# Designing a minibinder against a Flavobacteriales ABC transporter ATPase

The target is an ABC transporter ATPase from Flavobacteriales, possibly a single domain of it.

Target sequence: MLVDFKSLNKNSRVWVFQSVTLIDDYIVETIKEKLTLFLSEWKSHQNNVKSSFEIISNTFIIIAVDENNLVSGCSIDSLVNFVKELENTHDLQLLDKFHVKFIKNGEIHTLHLNDFKILCKKLKSDEKLVVYNNLINNINELENNWKVDIRNSWHNRFLI

Starting binder sequence: GAQELINEILDFLKDDIRNGKAELKLPFIRAGIHVAYEDKKLKVVLTFDADGEIQVYEVNVKGSAEEVLKKLREILNKYADKLNKYAR

Structure prediction before any mutation:
Amino acid sequence: MLVDFKSLNKNSRVWVFQSVTLIDDYIVETIKEKLTLFLSEWKSHQNNVKSSFEIISNTFIIIAVDENNLVSGCSIDSLVNFVKELENTHDLQLLDKFHVKFIKNGEIHTLHLNDFKILCKKLKSDEKLVVYNNLINNINELENNWKVDIRNSWHNRFLI
Amino acid sequence: GAQELINEILDFLKDDIRNGKAELKLPFIRAGIHVAYEDKKLKVVLTFDADGEIQVYEVNVKGSAEEVLKKLREILNKYADKLNKYAR
């Protein structure tokens, strides 16, 4: 059951699917239509899953599920398969875990982890670097711990 | 598949392991992989599926960086089938 994102409890479970490349505007609109259909019919244990989505900066597809809904492994499999279909249909990489999104000069930049590690070694001890920390589990963390200075992310391990 | 993932993990970590300190966290939807190496101790944490399976390895490796990488590959290969299924 698709609901308004702001109506979900802050403890609602969250998945962030980041695209390696920017998603064209018309593809974003197509994805919104497909997400609307998928989430409207998404079920776990024959119950409707109360869920919502956001697409941010033509880059992040964010899916949230009410914590009180019991989400089974089969329901998570259907979500993963849906995302794989988006990848195949639109030639996107949404399941990649080896790229980092960060902000430079007010814009989102992307580096492979190897190159991001090199960037981090060049940072001065007081230099800020905002990263997208996708190790977040719920809406509260999405709001407070997702877009953070690197020193508040696991990526701080790449600093000297 | 799992072999490609394992190779990518080892390739990312190899120079850091040679320098004595390494870490990588990969949060897949149905799995988590956390590798840490510091003070000659290799730690590997694997989580699989919503059933809550957690595997923790903590191993003192007194050899070269190559011996650490070999041990890491052995640990990850022990779970290759689950990595194929869940680390997607």
């Amino acid at each position: 059951m698709l609901v308004d994102f702001k109506s979900l409890n802050k403890n609602s479970r969250v998945w962030v699917f980041q695209s390696v490349t920017l998603i064209d505007d018309y593809i974003v609109e197509t994805i919104k239509e497909k997400l609307t259909l998928f989430l409207s019919e998404w079920k776990s244990h024959q119950n409707n899953v109360k869920s919502s989505f956001e697409i941010i900066s033509n880059t992040f597809i964010i899916i949230a599920v009410d914590e009180n809904n019991l989400v089974s492994g089969c329901s998570i499999d259907s979500l993963v398969n849906f995302v794989k279909e988006l990848e195949n249909t639109h030639d996107l990489q949404l399941l990649d875990k080896f790229h980092v999104k960060f902000i430079k000069n007010g814009e989102i930049h992307t580096l492979h982890l190897n190159d991001f590690k090199i960037l981090c070694k060049k940072l001065k001890s007081d230099e800020k670097l905002v990263v997208y920390n996708n190790l977040i589990n719920n809406i509260n963390e999405l709001e407070n711990n997702w877009k953070v200075d690197i020193r508040n992310s696991w990526h701080n391990r790449f600093l000297i | 598949g799992a072999q490609e993932l394992i190779n990518e993990i080892l390739d990312f970590l190899k120079d850091d392991i040679r320098n004595g300190k390494a870490e990588l966290k990969l949060p897949f939807i149905r799995a988590g992989i956390h590798v840490a190496y510091e003070d000659k101790k290799l730690k590997v944490v694997l989580t699989f599926d919503a059933d809550g399976e957690i595997q923790v390895y903590e191993v003192n490796v007194k050899g070269s960086a190559e011996e650490v990488l070999k041990k890491l590959r052995e640990i990850l290969n022990k779970y290759a089938d689950k990595l194929n299924k869940y680390a997607r």

However plausible they look, all structures and binding outcomes here are computed predictions, not measurements.

## Trial 1: E8I/I29S

Would the E8I/I29S variant be preferred over the starting design for engaging the target? No, the start is predicted to bind far better and remains the baseline.

The binder's Glu8, in its first helix, lies against target Phe98 and hydrogen-bonds to His112, while its loop residue Ile29 meets target Trp15, Phe17 and Val80. The variant cannot be placed reliably on the target, and neither swap can be blamed alone.

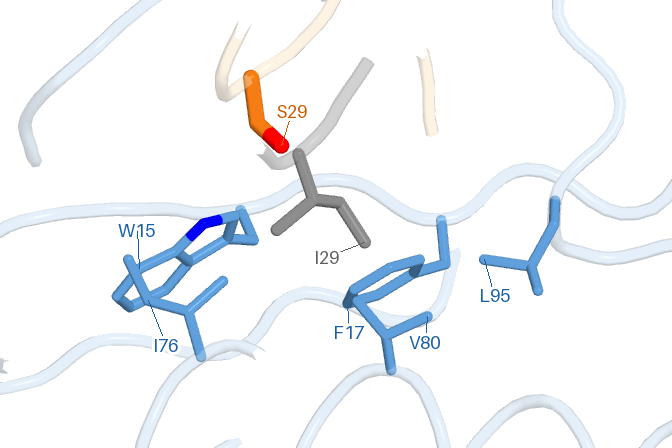
I29S beside target Trp15, Phe17 and Val80, with the old side chain gray, the new one orange and target residues blue. Only one of the repeated predictions is pictured each time, with dashes for its possible hydrogen bonds; the text follows the consensus of the predictions, so the two can differ.

## Trial 2: N19E/R88H

After N19E/R88H, how well does this binder bind? Better than before, the prediction says, so both swaps enter the baseline.

The binder's terminal Arg88 sits near target Lys84, positive beside positive. The largely neutral His88 rests on target Val80 instead, plausibly easing repulsion, although binder Glu8 loses its hydrogen bond. Position 19, in the first helix, makes no lasting contact either way, but may still contribute.

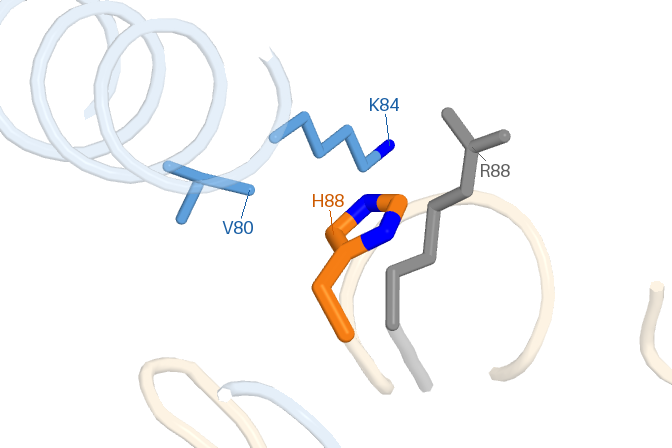
R88H with target Val80 and Lys84.

## Trial 3: F12L

F12L: keep or toss, binding-wise? Toss; predicted binding worsens sharply.

From the binder's first helix, Phe12 nestles against target Leu113, Asn114, Lys117 and Phe158, with a backbone hydrogen bond to Lys117. With leucine, no dependable bound arrangement emerges. Leucine is hydrophobic too, so the ring's size and flat shape probably matter.

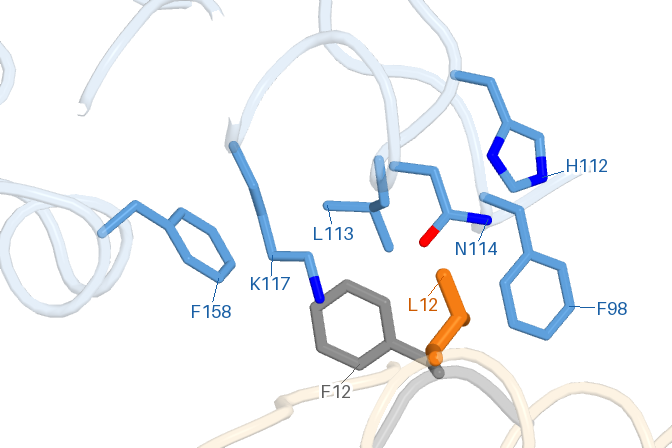
F12L among target Leu113, Asn114, Lys117 and Phe158.

## Trial 4: F12Q/L24H

What happens to affinity when F12Q/L24H is introduced into the binder? Computed affinity falls steeply, and the baseline stands.

Polar glutamine replaces the well-packed Phe12 ring. In the binder's first strand, histidine replaces Leu24, which only grazes target Phe98, Leu113 and Trp154. Added polarity may suit this largely oily surface poorly, but the variant's placement is uncertain and the two effects cannot be separated.

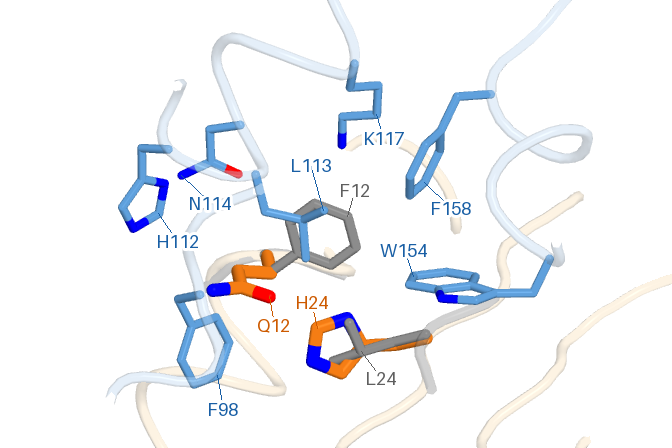
F12Q/L24H laid onto the earlier design's pose, near target Phe98, Leu113, Trp154 and Phe158.

## Trial 5: E8I

Would you expect E8I to help this binder engage the target? No, it is predicted to hinder engagement, so Glu8 stays.

Both glutamate and isoleucine lean on target Phe98, so the contacts do not explain the loss. One possibility is that isoleucine, which branches close to the backbone, suits this helical position less well.

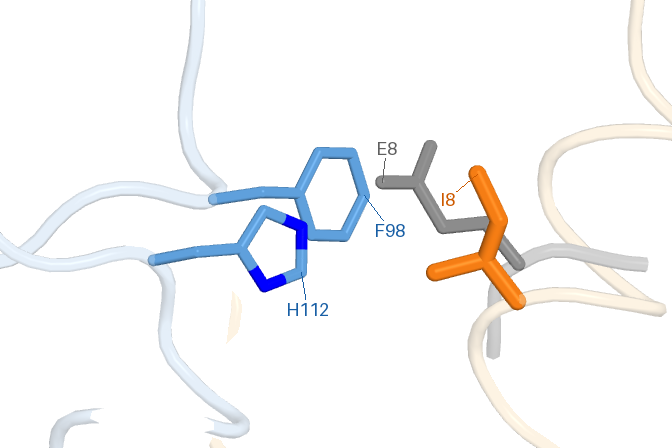
E8I next to target Phe98 and His112.

## Trial 6: L26F

Would the L26F variant be preferred over the baseline? No, the baseline binds far better in the prediction and is retained.

Leu26, in the binder's first strand, fits against target Lys97 and Phe98. Phenylalanine keeps both partners and also reaches target Leu113. Touching more need not mean fitting better: the larger ring may crowd a space that leucine already fills.

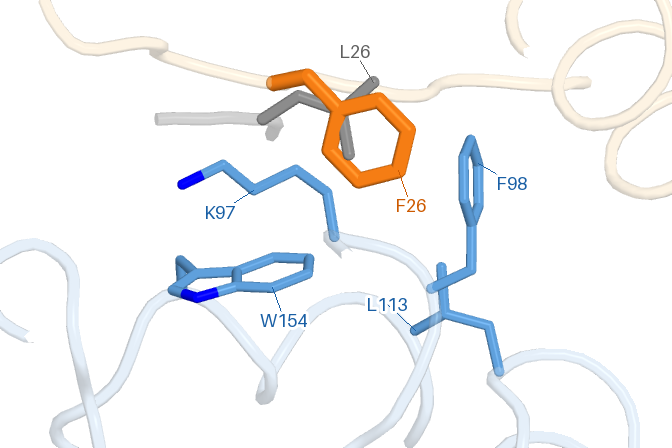
L26F with target Lys97, Phe98 and Leu113.

## Trial 7: E23K

After E23K, how well does this binder bind? It is expected to bind much less well than before, and the swap is dropped.

Glu23, also in the binder's first strand, lies along target Arg157 and forms a salt bridge with it. The lysine variant yields no trustworthy complex. Reversing the charge probably turns that attraction into repulsion.

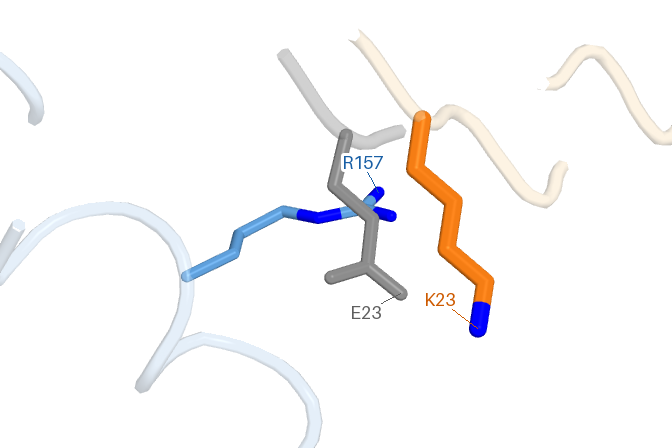
E23K beside target Arg157.

## Trial 8: E23K/N84E

E23K/N84E: keep or toss? Toss; modelled binding is far worse than the baseline's.

Lysine again removes an acidic partner of target Arg157, and again the binder's placement is unresolved. Asn84, in the binder's second helix, has no consistent target contact in the baseline. Adding a negative charge there brings no evident rescue, suggesting a problem local to position 23.

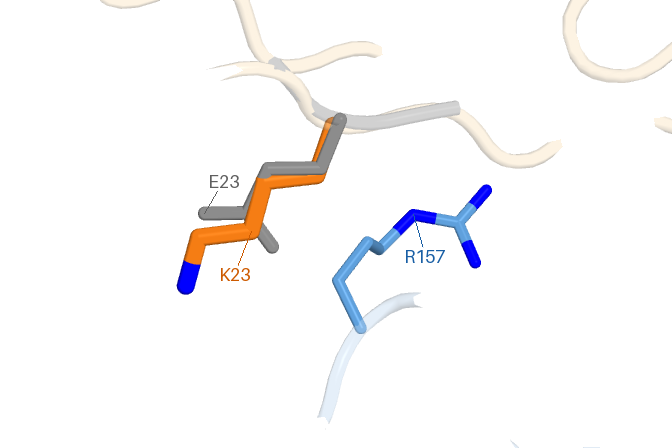
The E23K swap of this pair, with target Arg157.

## Trial 9: K21R/E23V

What happens to affinity when K21R/E23V is introduced? Predicted affinity rises, and the pair joins the baseline.

The binder's loop residue Lys21 has no stable hold on the target, whereas Arg21 hydrogen-bonds to the backbone of target Arg157 and Leu159, despite approaching Arg157's positive charge. Binder Val23 gives up the salt bridge but keeps touching Arg157 and adds target Trp154 and Phe158. Hydrophobic packing may compensate for the lost charge pair, though this trial cannot divide the credit.

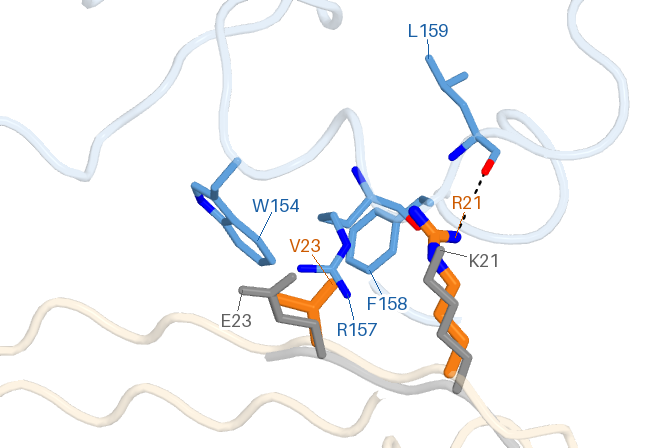
K21R/E23V with target Trp154, Arg157, Phe158 and Leu159.

## Trial 10: R21K

Would you expect R21K to help engagement? No, the prediction is that it hinders, so Arg21 is kept.

This reversal isolates binder position 21. Lysine loses the hydrogen bonds to the target backbone, and a salt bridge between binder Glu38 and target Arg157 also disappears. Since lysine and arginine are both positive, arginine's advantage probably comes from its reach and its broad hydrogen-bonding tip.

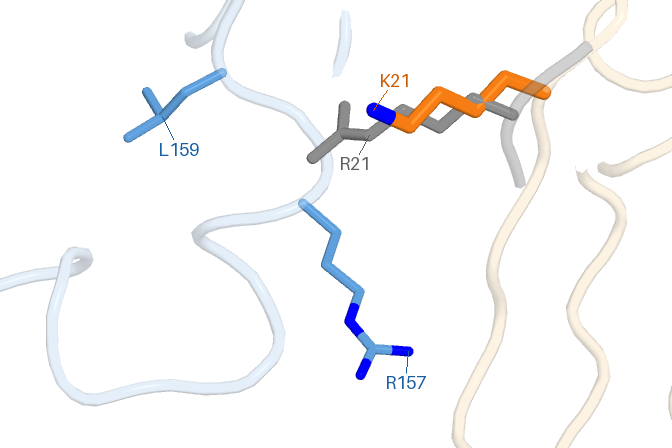
R21K near target Arg157 and Leu159.

## Trial 11: D16I

Would the D16I variant be preferred for engaging the target? No, the baseline is computed to bind far better, and it stays.

Asp16, in the binder's first helix, sits against target Lys117 in a salt bridge. Isoleucine merely brushes Lys117 and Phe158. Elsewhere, binder Glu19 gains a salt bridge to target Lys121, and binder Arg30 meets target Val80 but nears the like-charged Lys84. Losing the Lys117 pairing probably outweighs any gains.

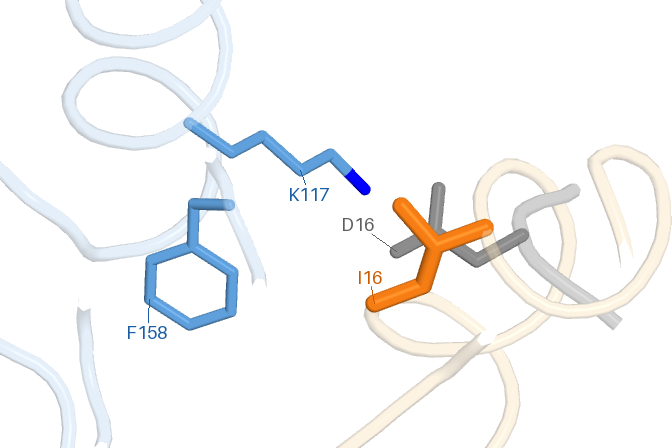
D16I with target Lys117 and Phe158.

## Trial 12: I29P

After I29P, how well does this binder bind? It is predicted to bind better than before, making this the new baseline.

Proline preserves the binder loop's contacts with target Trp15, Phe17 and Val80, and a backbone hydrogen bond to target Arg13 appears. The binder's neighbouring Arg30 also settles against target Asp77. Proline restricts the backbone and may hold the loop in a suitable shape.

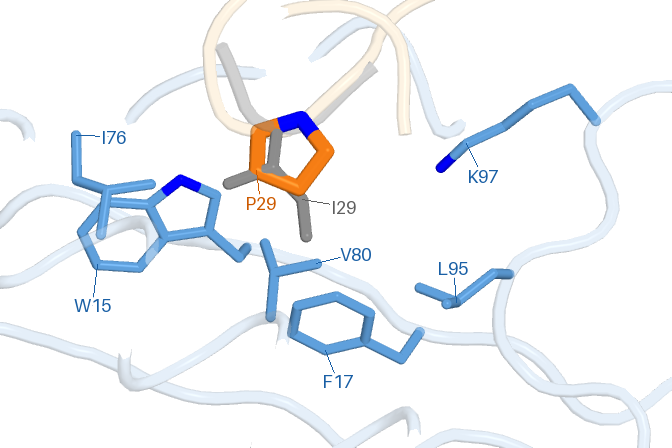
I29P against target Trp15, Phe17 and Val80.

## Trial 13: P29L/H88F

P29L/H88F: keep or toss, binding-wise? Toss; computed binding worsens greatly.

Binder Leu29 keeps proline's hydrophobic partners and adds target Leu79, but loses the bond to Arg13, while binder Arg30 stops packing against target Gly73 and Asp77. At the binder's end, His88 by now only skims target Val80, Lys84 and Lys97, and Phe88 is similarly loose against Lys84 and Leu95. A disturbed loop is a plausible cause, but either swap could be responsible.

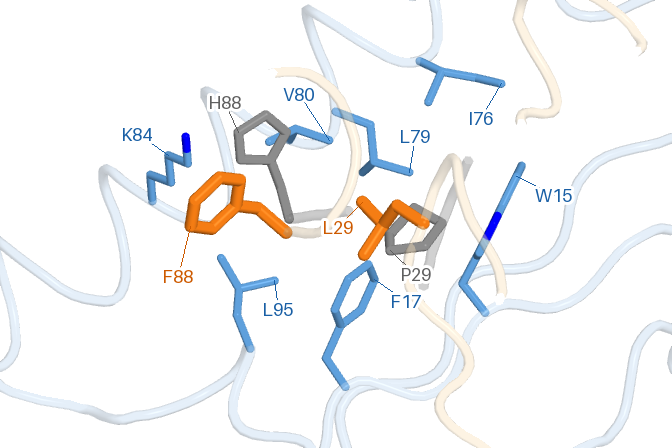
P29L/H88F with target Trp15, Phe17, Leu79, Val80, Lys84 and Leu95.

## Trial 14: P29S/D51Y

What happens to affinity when P29S/D51Y is introduced? Modelled affinity holds roughly steady, and the baseline is unchanged.

Binder Ser29 gives up proline's packing but makes backbone hydrogen bonds to target Arg13 and Trp15. In another binder loop, Asp51 lightly touches target Gly73 and Cys74, while Tyr51 finds no lasting partner. Hydrogen bonding may offset the lost packing, or the swaps may offset each other. Serine also features in the poorly rated pair of trial 1, so its surroundings may matter.

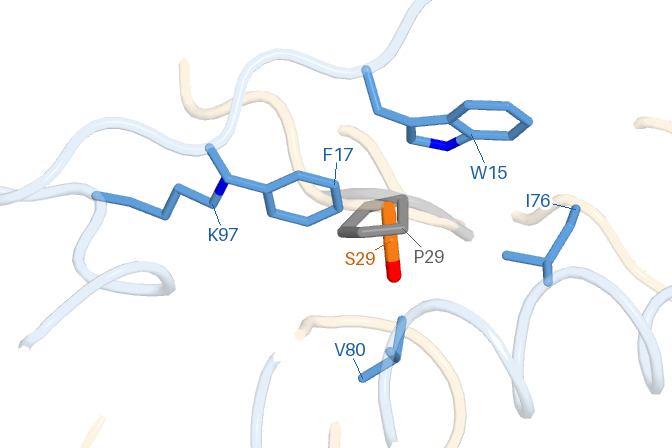
P29S near target Trp15, Phe17 and Val80.

## Trial 15: L26Y/P27S

Would you expect L26Y/P27S to help this binder engage the target? No, it is predicted to hinder engagement severely, and neither swap is kept.

In the binder's first strand, Tyr26 retains target Lys97 and Phe98 and adds Leu113, just as phenylalanine does. Binder Ser27 keeps Pro27's backbone hydrogen bond to target Lys97 but loses contact with Leu135. Crowding by the ring and lost packing could both contribute.

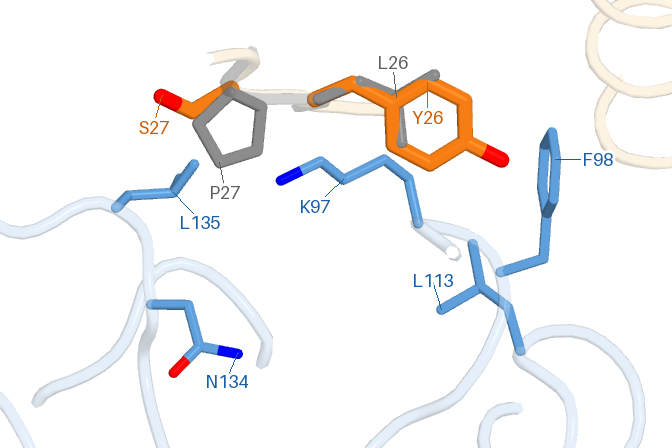
L26Y/P27S with target Lys97, Phe98, Leu113 and Leu135.

## What this target wants from a binder

The best design carries N19E/K21R/E23V/I29P/R88H. It is predicted to bind far better than the start, with a confidently modelled interface.

Final binder sequence: GAQELINEILDFLKDDIREGRAVLKLPFPRAGIHVAYEDKKLKVVLTFDADGEIQVYEVNVKGSAEEVLKKLREILNKYADKLNKYAH

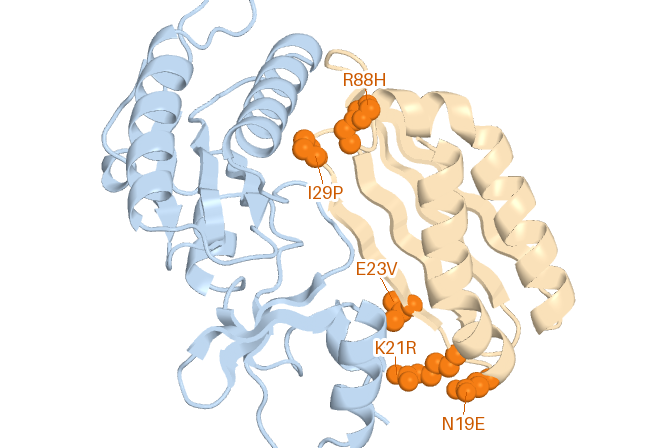
The whole final complex, with the target pale blue, the binder pale orange and side chains that differ from the start as orange spheres.

The predictions favor hydrophobic side chains of well-matched size: aromatic Phe12 against target Leu113 and Phe158, and Leu26 against target Lys97 and Phe98. Binder Val23 covers target Trp154 and Phe158, and binder Pro27 meets target Leu135, though neither residue's contribution is isolated. At binder position 29, proline is favored over isoleucine, combining packing at target Trp15, Phe17 and Val80 with a backbone bond to Arg13. Serine does about as well when paired with D51Y.

Around these contacts, the predictions favor specific polar partners on the binder: acidic Asp16 for target Lys117, and Arg21 for the backbone of target Arg157. Glutamate is also preferred to isoleucine at position 8. Binder Arg30, Glu38 and Asp49 form salt bridges with target Asp77, Arg157 and Arg13 respectively, although no trial swaps them.

The predictions argue against a smaller or polar residue at binder position 12, isoleucine at 16, lysine at 21 or 23, and an aromatic ring at 26, even though that ring touches more of the target.